# Mutating an antibody Fv against a Mop domain-containing protein

The target is a Mop domain-containing protein: MNRLRAVVTQIEGEQNLHIITFDYEGSILKMMGLDLPKGLHVKSHVTLGVKPSHVAIAKNLSGELSYSNQLPAKIVSIENGKLLSNILLHVKGSEVQSFLTLSSSMRMNLQVGDDVTLLMKASELFVMEVEGV

The starting Fv, numbered sequentially along each chain: VH: DVQLQQSGAELVRPGASVKLSCKASGYTDTHLYIHWVKQTPVHGLEWIGAINVGTGYTAYSQKFKGKATKTADKSSSTAYMELRSLTSEDSAVYYCTILEFIPPTGGYWGQGTLVTVSS VL: DIVMTQSPKSMSMSVGERVTLSCKASENVDLEISWYQQKPEQSPKLLIYGLAFRHTGVPDRFTGSGSATDFTLTLSSVQAEDLADYYCGQQDDNKVTFGAGTKLELK

In silico complex, binder last:
Amino acid sequence: MNRLRAVVTQIEGEQNLHIITFDYEGSILKMMGLDLPKGLHVKSHVTLGVKPSHVAIAKNLSGELSYSNQLPAKIVSIENGKLLSNILLHVKGSEVQSFLTLSSSMRMNLQVGDDVTLLMKASELFVMEVEGV
Amino acid sequence: DVQLQQSGAELVRPGASVKLSCKASGYTDTHLYIHWVKQTPVHGLEWIGAINVGTGYTAYSQKFKGKATKTADKSSSTAYMELRSLTSEDSAVYYCTILEFIPPTGGYWGQGTLVTVSS
Amino acid sequence: DIVMTQSPKSMSMSVGERVTLSCKASENVDLEISWYQQKPEQSPKLLIYGLAFRHTGVPDRFTGSGSATDFTLTLSSVQAEDLADYYCGQQDDNKVTFGAGTKLELK
Repeated sequence: MNRLRAVVTQIEGEQNLHIITFDYEGSILKMMGLDLPKGLHVKSHVTLGVKPSHVAIAKNLSGELSYSNQLPAKIVSIENGKLLSNILLHVKGSEVQSFLTLSSSMRMNLQVGDDVTLLMKASELFVMEVEGV
Repeated sequence: DVQLQQSGAELVRPGASVKLSCKASGYTDTHLYIHWVKQTPVHGLEWIGAINVGTGYTAYSQKFKGKATKTADKSSSTAYMELRSLTSEDSAVYYCTILEFIPPTGGYWGQGTLVTVSS
Repeated sequence: DIVMTQSPKSMSMSVGERVTLSCKASENVDLEISWYQQKPEQSPKLLIYGLAFRHTGVPDRFTGSGSATDFTLTLSSVQAEDLADYYCGQQDDNKVTFGAGTKLELK
């Protein structure tokens, strides 16, 4: 499980559907959720979670992607299994894992030291904890 | 090297409480999550809950809400778990562990603490 | 809470046999599956994380596989030192659940 420290900057909602905007070390992140965590409000400090299997990587990105969350990252290590590749990314002074198929990692020729874009869908982020609650 | 050192075995009477400790050393992440796990021959490993030692945030398995209370001392990197209203069903080995798998962290288990509840 | 169901509860094997242990989740847990080995009178040890990645020092005869809700740990050739209890576990949000374990014994 990847963990990202962030601060809530905006909460938008209609019925039980919420779009929450965060400041993550100067970058904007968005989360889509159906129920708000207890005690969550603007200026809340949170720990966001995202599964490594829900982290995508773009290399030499051209055009537009529907991902709401796009962060510059650098590959710091690669662990290859038989069918999977574990890509460790450095992002804003934190480390984030991305699990890819080995075939995708090889096709993209991912290398340690590559500058890439880390991608996360708003529906795949969640609040793990709210500080002070 | 990361190490989790747990407190010693406990022999306690029914209805009493016991407080177990788990001290982490060699861990450099400021957001240390300590998980507590109960082990019996009948049920195997059962997750009790977790605490973020840095923030005090807690999560509990629904089964163990009201039985277990977790606290932490950030300055000593020590997690505590108090078990209350002990019965013979609380007799078990209790582990603390780090389950996060971002190297070099994760996959570390304490040595276990045997709790025996007997009249 | 997610329920992890392991089968069988126990199995008896000869050295050199291929063993497959089963773990089923009540919901989709993606790749957030881990496997643990526990030898008698020892703490559990991590074997496999992220479905299929071996933890440091784990022999390559151990292979994790599966999809969505159905997961396996395979030993390609059982050794005497592999006699232990084996547990699967998953982490979703802030919650963790384990299977009840499978005991691996020699015939």

All structures and binding effects here are model predictions, so experiments might show something different.

## Round 1: light-chain L31 to N, G50 to A, D92 to N

If the light chain takes L to N at position 31, G to A at 50 and D to N at 92, the predicted verdict is much weaker binding. In the parent, L31 rests against target S53 and F99, G50 grazes target L84 and F99, and D92 forms a salt bridge with target K51. The variant has no reliable pose, so lost hydrophobic contact and lost charge pairing are only plausible causes.

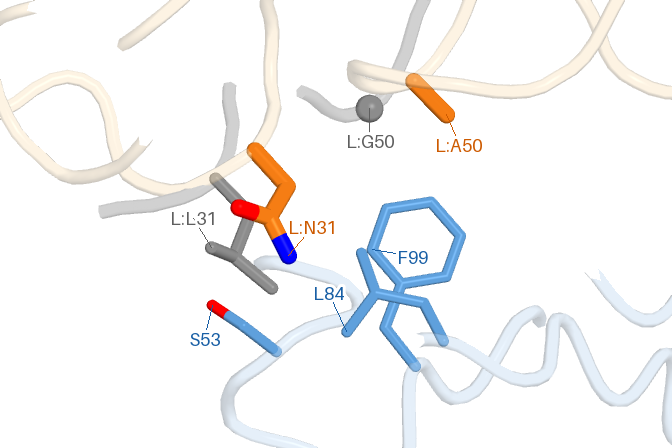
Light-chain L31 to N and G50 to A near target S53, L84 and F99, with old side chains gray, new ones orange and target residues blue. Dashes in these pictures mark polar contacts in a single prediction; only those that persist from model to model count as bonds in the text.

## Round 2: light-chain G50 to S, F53 to L

Per the model, light-chain G to S at position 50 with F to L at 53 appears to compromise binding. The F53 ring lies across target E79, L84, S85, N86 and F99. Leucine may cover that patch less well, or serine may crowd it, but the variant cannot be placed with confidence.

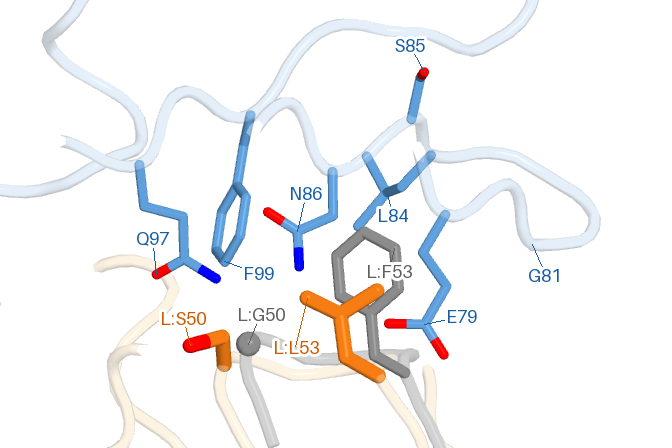
Light-chain F53 to L and G50 to S near target E79, L84, N86 and F99.

## Round 3: heavy-chain Y33 to G, light-chain G50 to E

For heavy-chain Y to G at position 33 plus light-chain G to E at 50, the predicted effect is strongly unfavorable. Y33 leans on target R3 and hydrogen-bonds to target E129, and glycine has no side chain for either job. Glutamate would also bring a charge near hydrophobic target L84 and F99. With no dependable pose, either could be responsible.

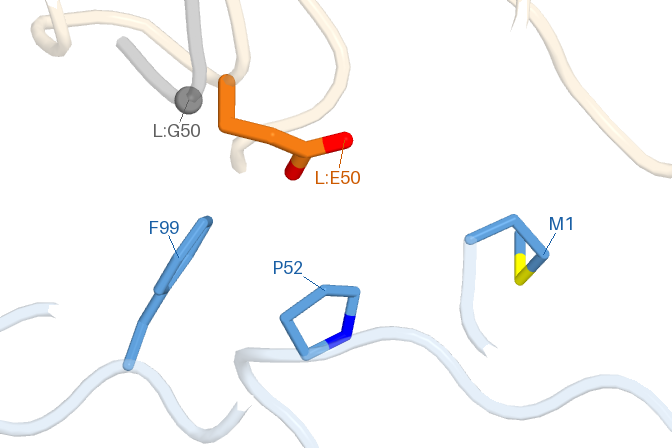
Light-chain G50 to E near target M1, P52 and F99.

## Round 4: heavy-chain Y57 to L, I102 to F

The binder carrying heavy-chain Y to L at position 57 and I to F at 102 is predicted to underperform the parent. Y57 touches target E129 and hydrogen-bonds to the backbone of target M128, a bond the leucine side chain cannot make. I102 sits against target Q97, where a ring might be too bulky. The new contacts are uncertain.

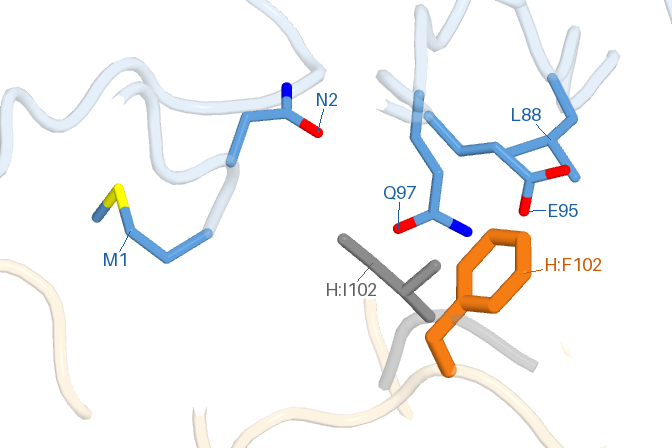
Heavy-chain I102 to F, overlaid on the parent's pose, near target M1, N2, E95 and Q97.

## Round 5: light-chain V29 to T, F53 to Y

Here light-chain V to T at position 29 with F to Y at 53 sharply lowers predicted binding. No trustworthy pose emerges. The added hydroxyl at 53 may fit poorly around target L84 and F99. V29 has no lasting target contact, but replacing it could disturb its loop.

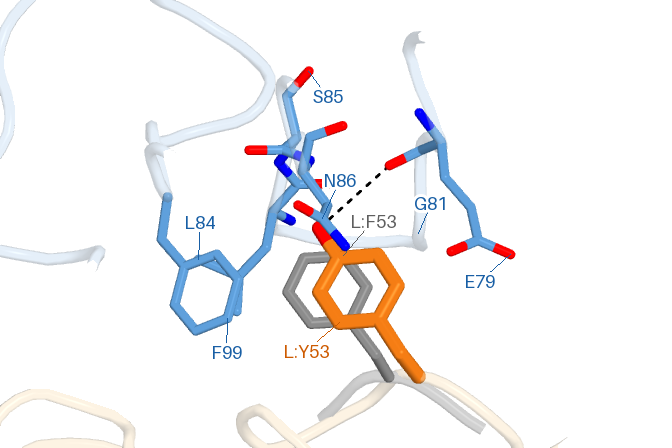
Light-chain F53 to Y near target E79, L84, N86 and F99.

## Round 6: heavy-chain Y33 to F, light-chain D30 to R

If heavy-chain Y to F at position 33 and light-chain D to R at 30 are introduced, the expected result is severely impaired binding. D30 pairs with target K51 and hydrogen-bonds to target H54, so arginine would probably face a like charge. Phenylalanine also lacks the hydroxyl that reaches target E129. Both readings rest on the parent, since the variant's pose is unresolved.

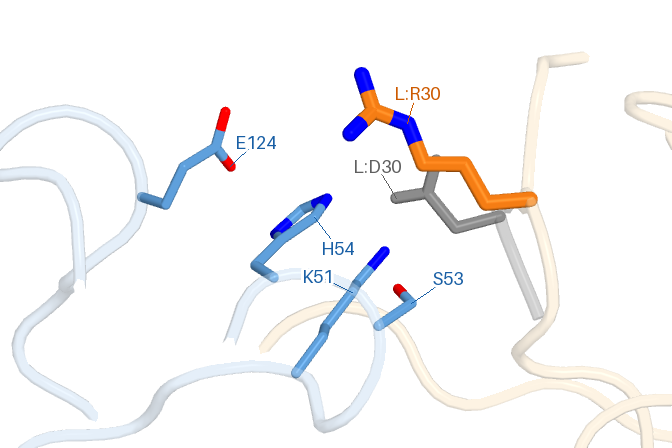
Light-chain D30 to R near target K51, S53, H54 and E124.

## Round 7: heavy-chain Y33 to K, T55 to R, light-chain N94 to V

In the prediction, heavy-chain Y to K at position 33 and T to R at 55, with light-chain N to V at 94, appear to weaken binding greatly. Y33 and T55 both hydrogen-bond to target E129, and N94 to the backbone of target M128. Positive charges near a glutamate sound attractive, but these long side chains may miss the original bonding geometry. There is no convincing pose to check this against.

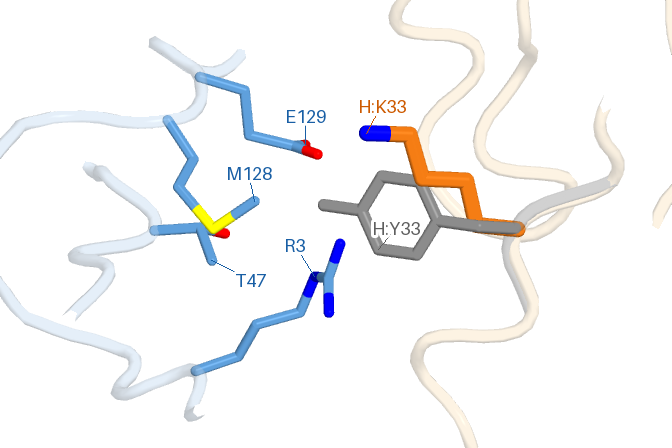
Heavy-chain Y33 to K, overlaid on the parent's pose, near target R3, M128 and E129.

## Round 8: heavy-chain Y33 to F

For heavy-chain Y to F at position 33 alone, the computed effect on binding is unfavorable. Only the hydroxyl is removed, which suggests that its bond to target E129 matters, although the pose is uncertain. The loss is smaller than in round 6, implying that light-chain R30 adds harm there.

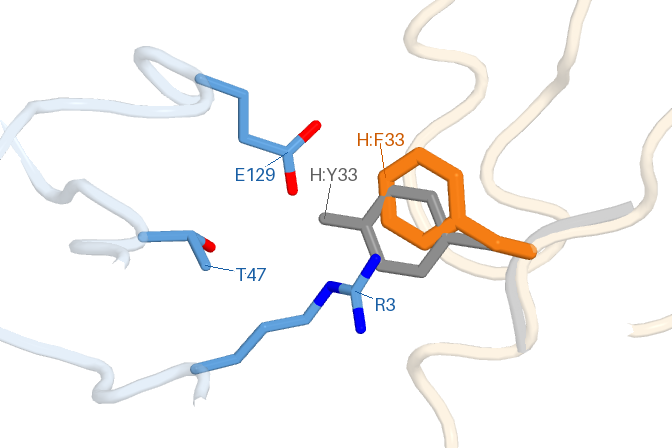
Heavy-chain Y33 to F near target R3, T47 and E129.

## Round 9: light-chain D30 to W, F53 to L

The binder with light-chain D to W at position 30 and F to L at 53 falls far behind the parent in predicted binding. Tryptophan cannot form the salt bridge with target K51, and leucine offers less surface to target L84 and F99. Either may contribute, and the model settles on no clear pose. The starting design remains the parent.

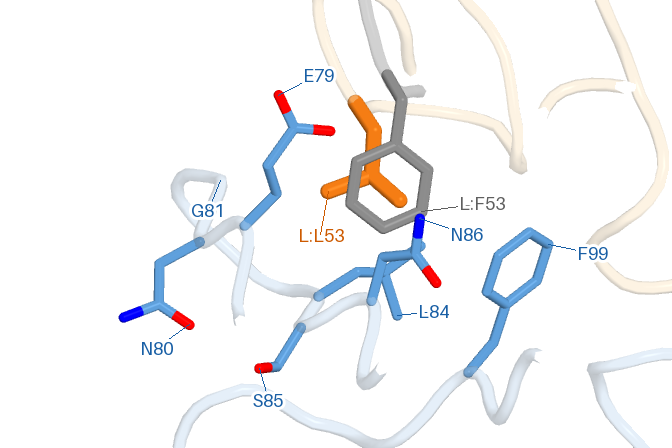
Light-chain F53 to L near target E79, L84, N86 and F99.

## Round 10: heavy-chain P103 to R, light-chain L31 to F

Here heavy-chain P to R at position 103 with light-chain L to F at 31 greatly raises predicted binding, and both mutations are carried forward. Proline only brushes target E95 and Q97, whereas arginine settles against Q97. F31 keeps leucine's contacts with target S53 and F99 and also reaches L84, plausibly filling that hydrophobic patch better.

Elsewhere, heavy-chain H31 gains contact with target T47, and heavy-chain I102 with target M1 and P52. The salt bridges from heavy-chain E100 to target R3 and from light-chain D92 to target K51 disappear. Better packing may outweigh them, though neither mutation can be credited alone.

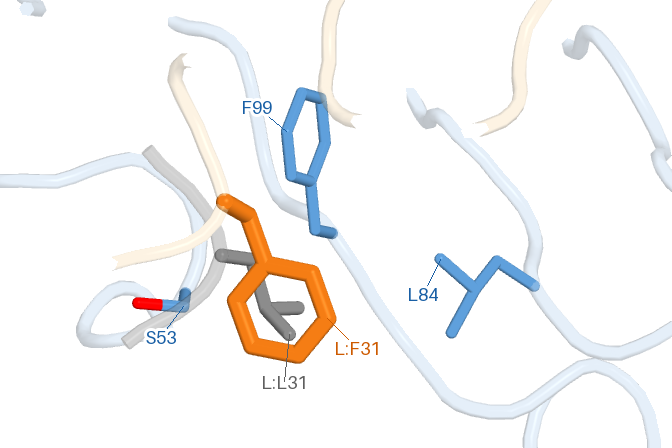
Light-chain L31 to F near target S53, L84 and F99.

## Round 11: heavy-chain E100 to D

If heavy-chain E to D at position 100 is introduced, the predicted verdict is a large loss of binding. Neither residue holds a steady target contact. Light-chain Y49 switches its hydrogen bond from target N86 to E79, and heavy-chain Y33 gains packing against target E129. These shifts do not explain the drop.

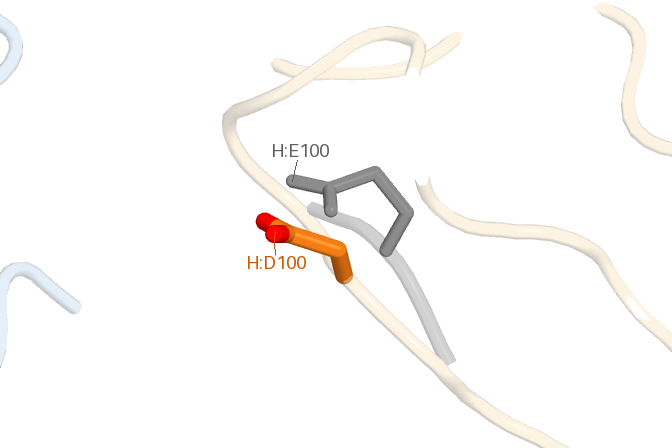
Heavy-chain E100 to D, with no target residue close enough to draw.

## Round 12: light-chain D93 to G

Per the model, light-chain D to G at position 93 appears to boost binding, making this the new parent. Aspartate skims target M1, F126 and M128, and glycine is just as loosely placed by M1, R3 and M128. Heavy-chain H31 loses its contact with target T47. Removing a charge or relaxing the loop might help, but the contacts give no clear reason.

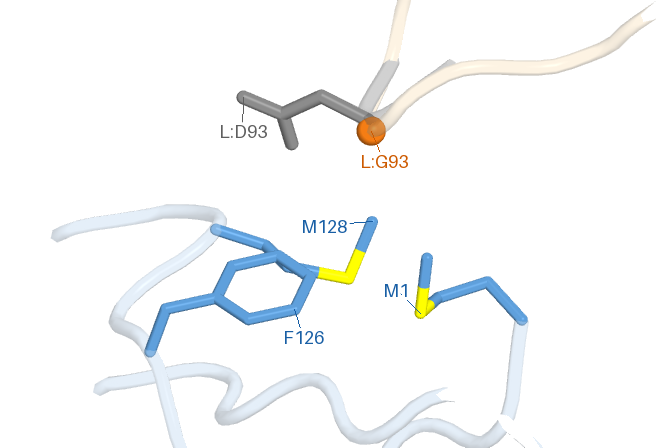
Light-chain D93 to G near target M1, F126 and M128.

## Round 13: heavy-chain I102 to T, light-chain L51 to A, R54 to K

For heavy-chain I to T at position 102, with light-chain L to A at 51 and R to K at 54, the predicted effect is favorable, and all three are kept. Like isoleucine, T102 contacts target P52 and F99 and bonds to Q97 through its own backbone. It loses a backbone bond to target N86, but its hydroxyl adds hydrogen bonds to target Q97 and the M1 backbone.

Heavy-chain E100 regains its salt bridge with target R3, and heavy-chain R103 now bonds to target N2 and the E95 backbone. On the light chain, A51 has no steady contact, K54 just reaches target E79, and F53 slips off target S85. Threonine seems suited to this partly polar site, though its share is not isolated.

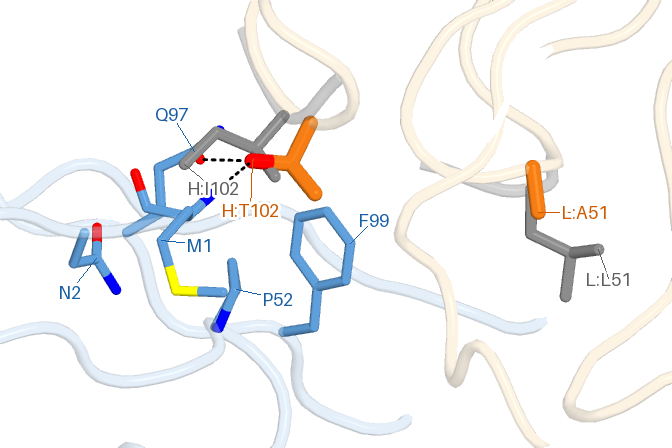
Heavy-chain I102 to T and light-chain L51 to A, with target M1, P52, Q97 and F99.

## Round 14: heavy-chain E100 to D

The updated binder carrying heavy-chain E to D at position 100 roughly matches the parent in predicted binding and is not adopted. The shorter aspartate loses the salt bridge with target R3 and only grazes M1, suggesting that the bridge adds little. The contrast with round 11 shows how much a mutation's effect can depend on its background.

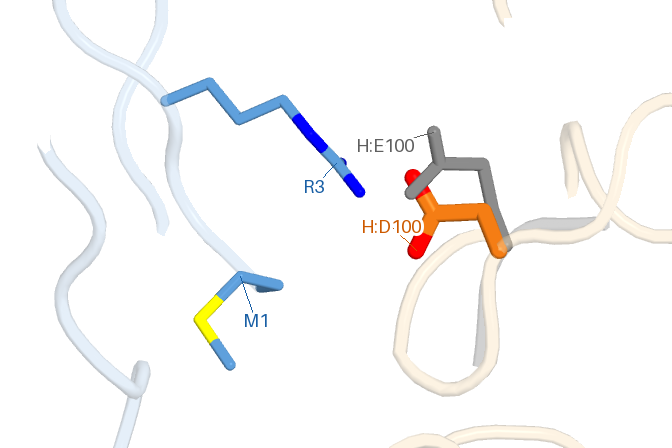
Heavy-chain E100 to D near target M1 and R3.

## Round 15: heavy-chain Y33 to R, Y57 to W, E100 to F

Here heavy-chain Y to R at position 33, Y to W at 57 and E to F at 100 keep predicted binding about steady, so the parent stays. R33 replaces the hydrogen bond to target E129 with a salt bridge but lies beside the positive target R3. W57 still rests on E129, and F100 trades the R3 bridge for contact with target M1. Heavy-chain H31 gains a bond to target R5, while heavy-chain T55 loses its bond to E129. Gains and losses may cancel.

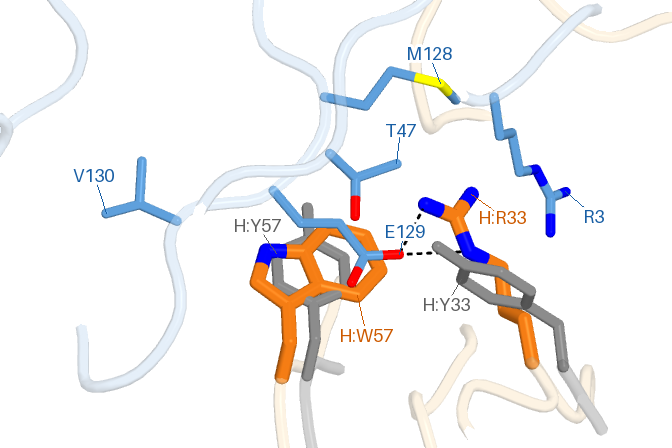
Heavy-chain Y33 to R and Y57 to W near target R3, M128 and E129.

## The final design and what the target wants

The best design comes from round 13 and is predicted to bind far better than the start: VH: DVQLQQSGAELVRPGASVKLSCKASGYTDTHLYIHWVKQTPVHGLEWIGAINVGTGYTAYSQKFKGKATKTADKSSSTAYMELRSLTSEDSAVYYCTILEFTRPTGGYWGQGTLVTVSS VL: DIVMTQSPKSMSMSVGERVTLSCKASENVDFEISWYQQKPEQSPKLLIYGAAFKHTGVPDRFTGSGSATDFTLTLSSVQAEDLADYYCGQQDGNKVTFGAGTKLELK

It carries heavy-chain T102 and R103 and light-chain F31, A51, K54 and G93.

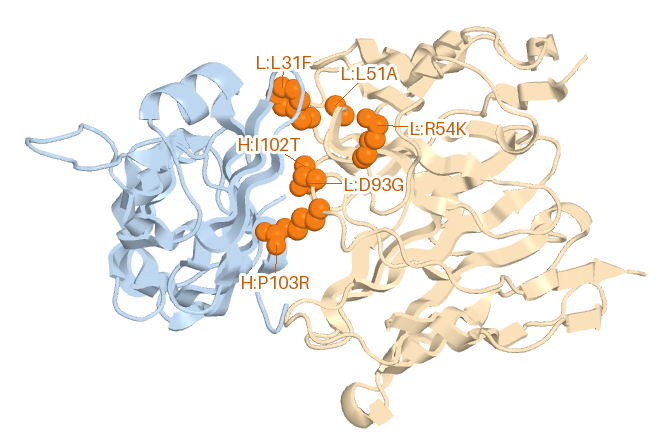
The final complex, with the target pale blue, the binder pale orange and side chains that differ from the start as orange spheres.

The predictions favor phenylalanines at light-chain 31 and 53, covering target L84 and F99. Around target Q97 and the N-terminus, they favor a small hydrogen-bonding residue at heavy-chain 102 and a long polar one at 103. Target E129 is best met by hydrogen-bond donors, here heavy-chain Y33, N52 and T55, with an aromatic ring at 57. On the light chain, they support keeping D30 beside target K51 and N94 on the target M128 backbone, with glycine at 93.

They argue against removing the hydrogen-bonding group at heavy-chain 33, placing a bulky or positive residue at light-chain 30, or replacing light-chain G50 or F53. Most of these preferences come from combined mutations, so they remain tentative for any single position.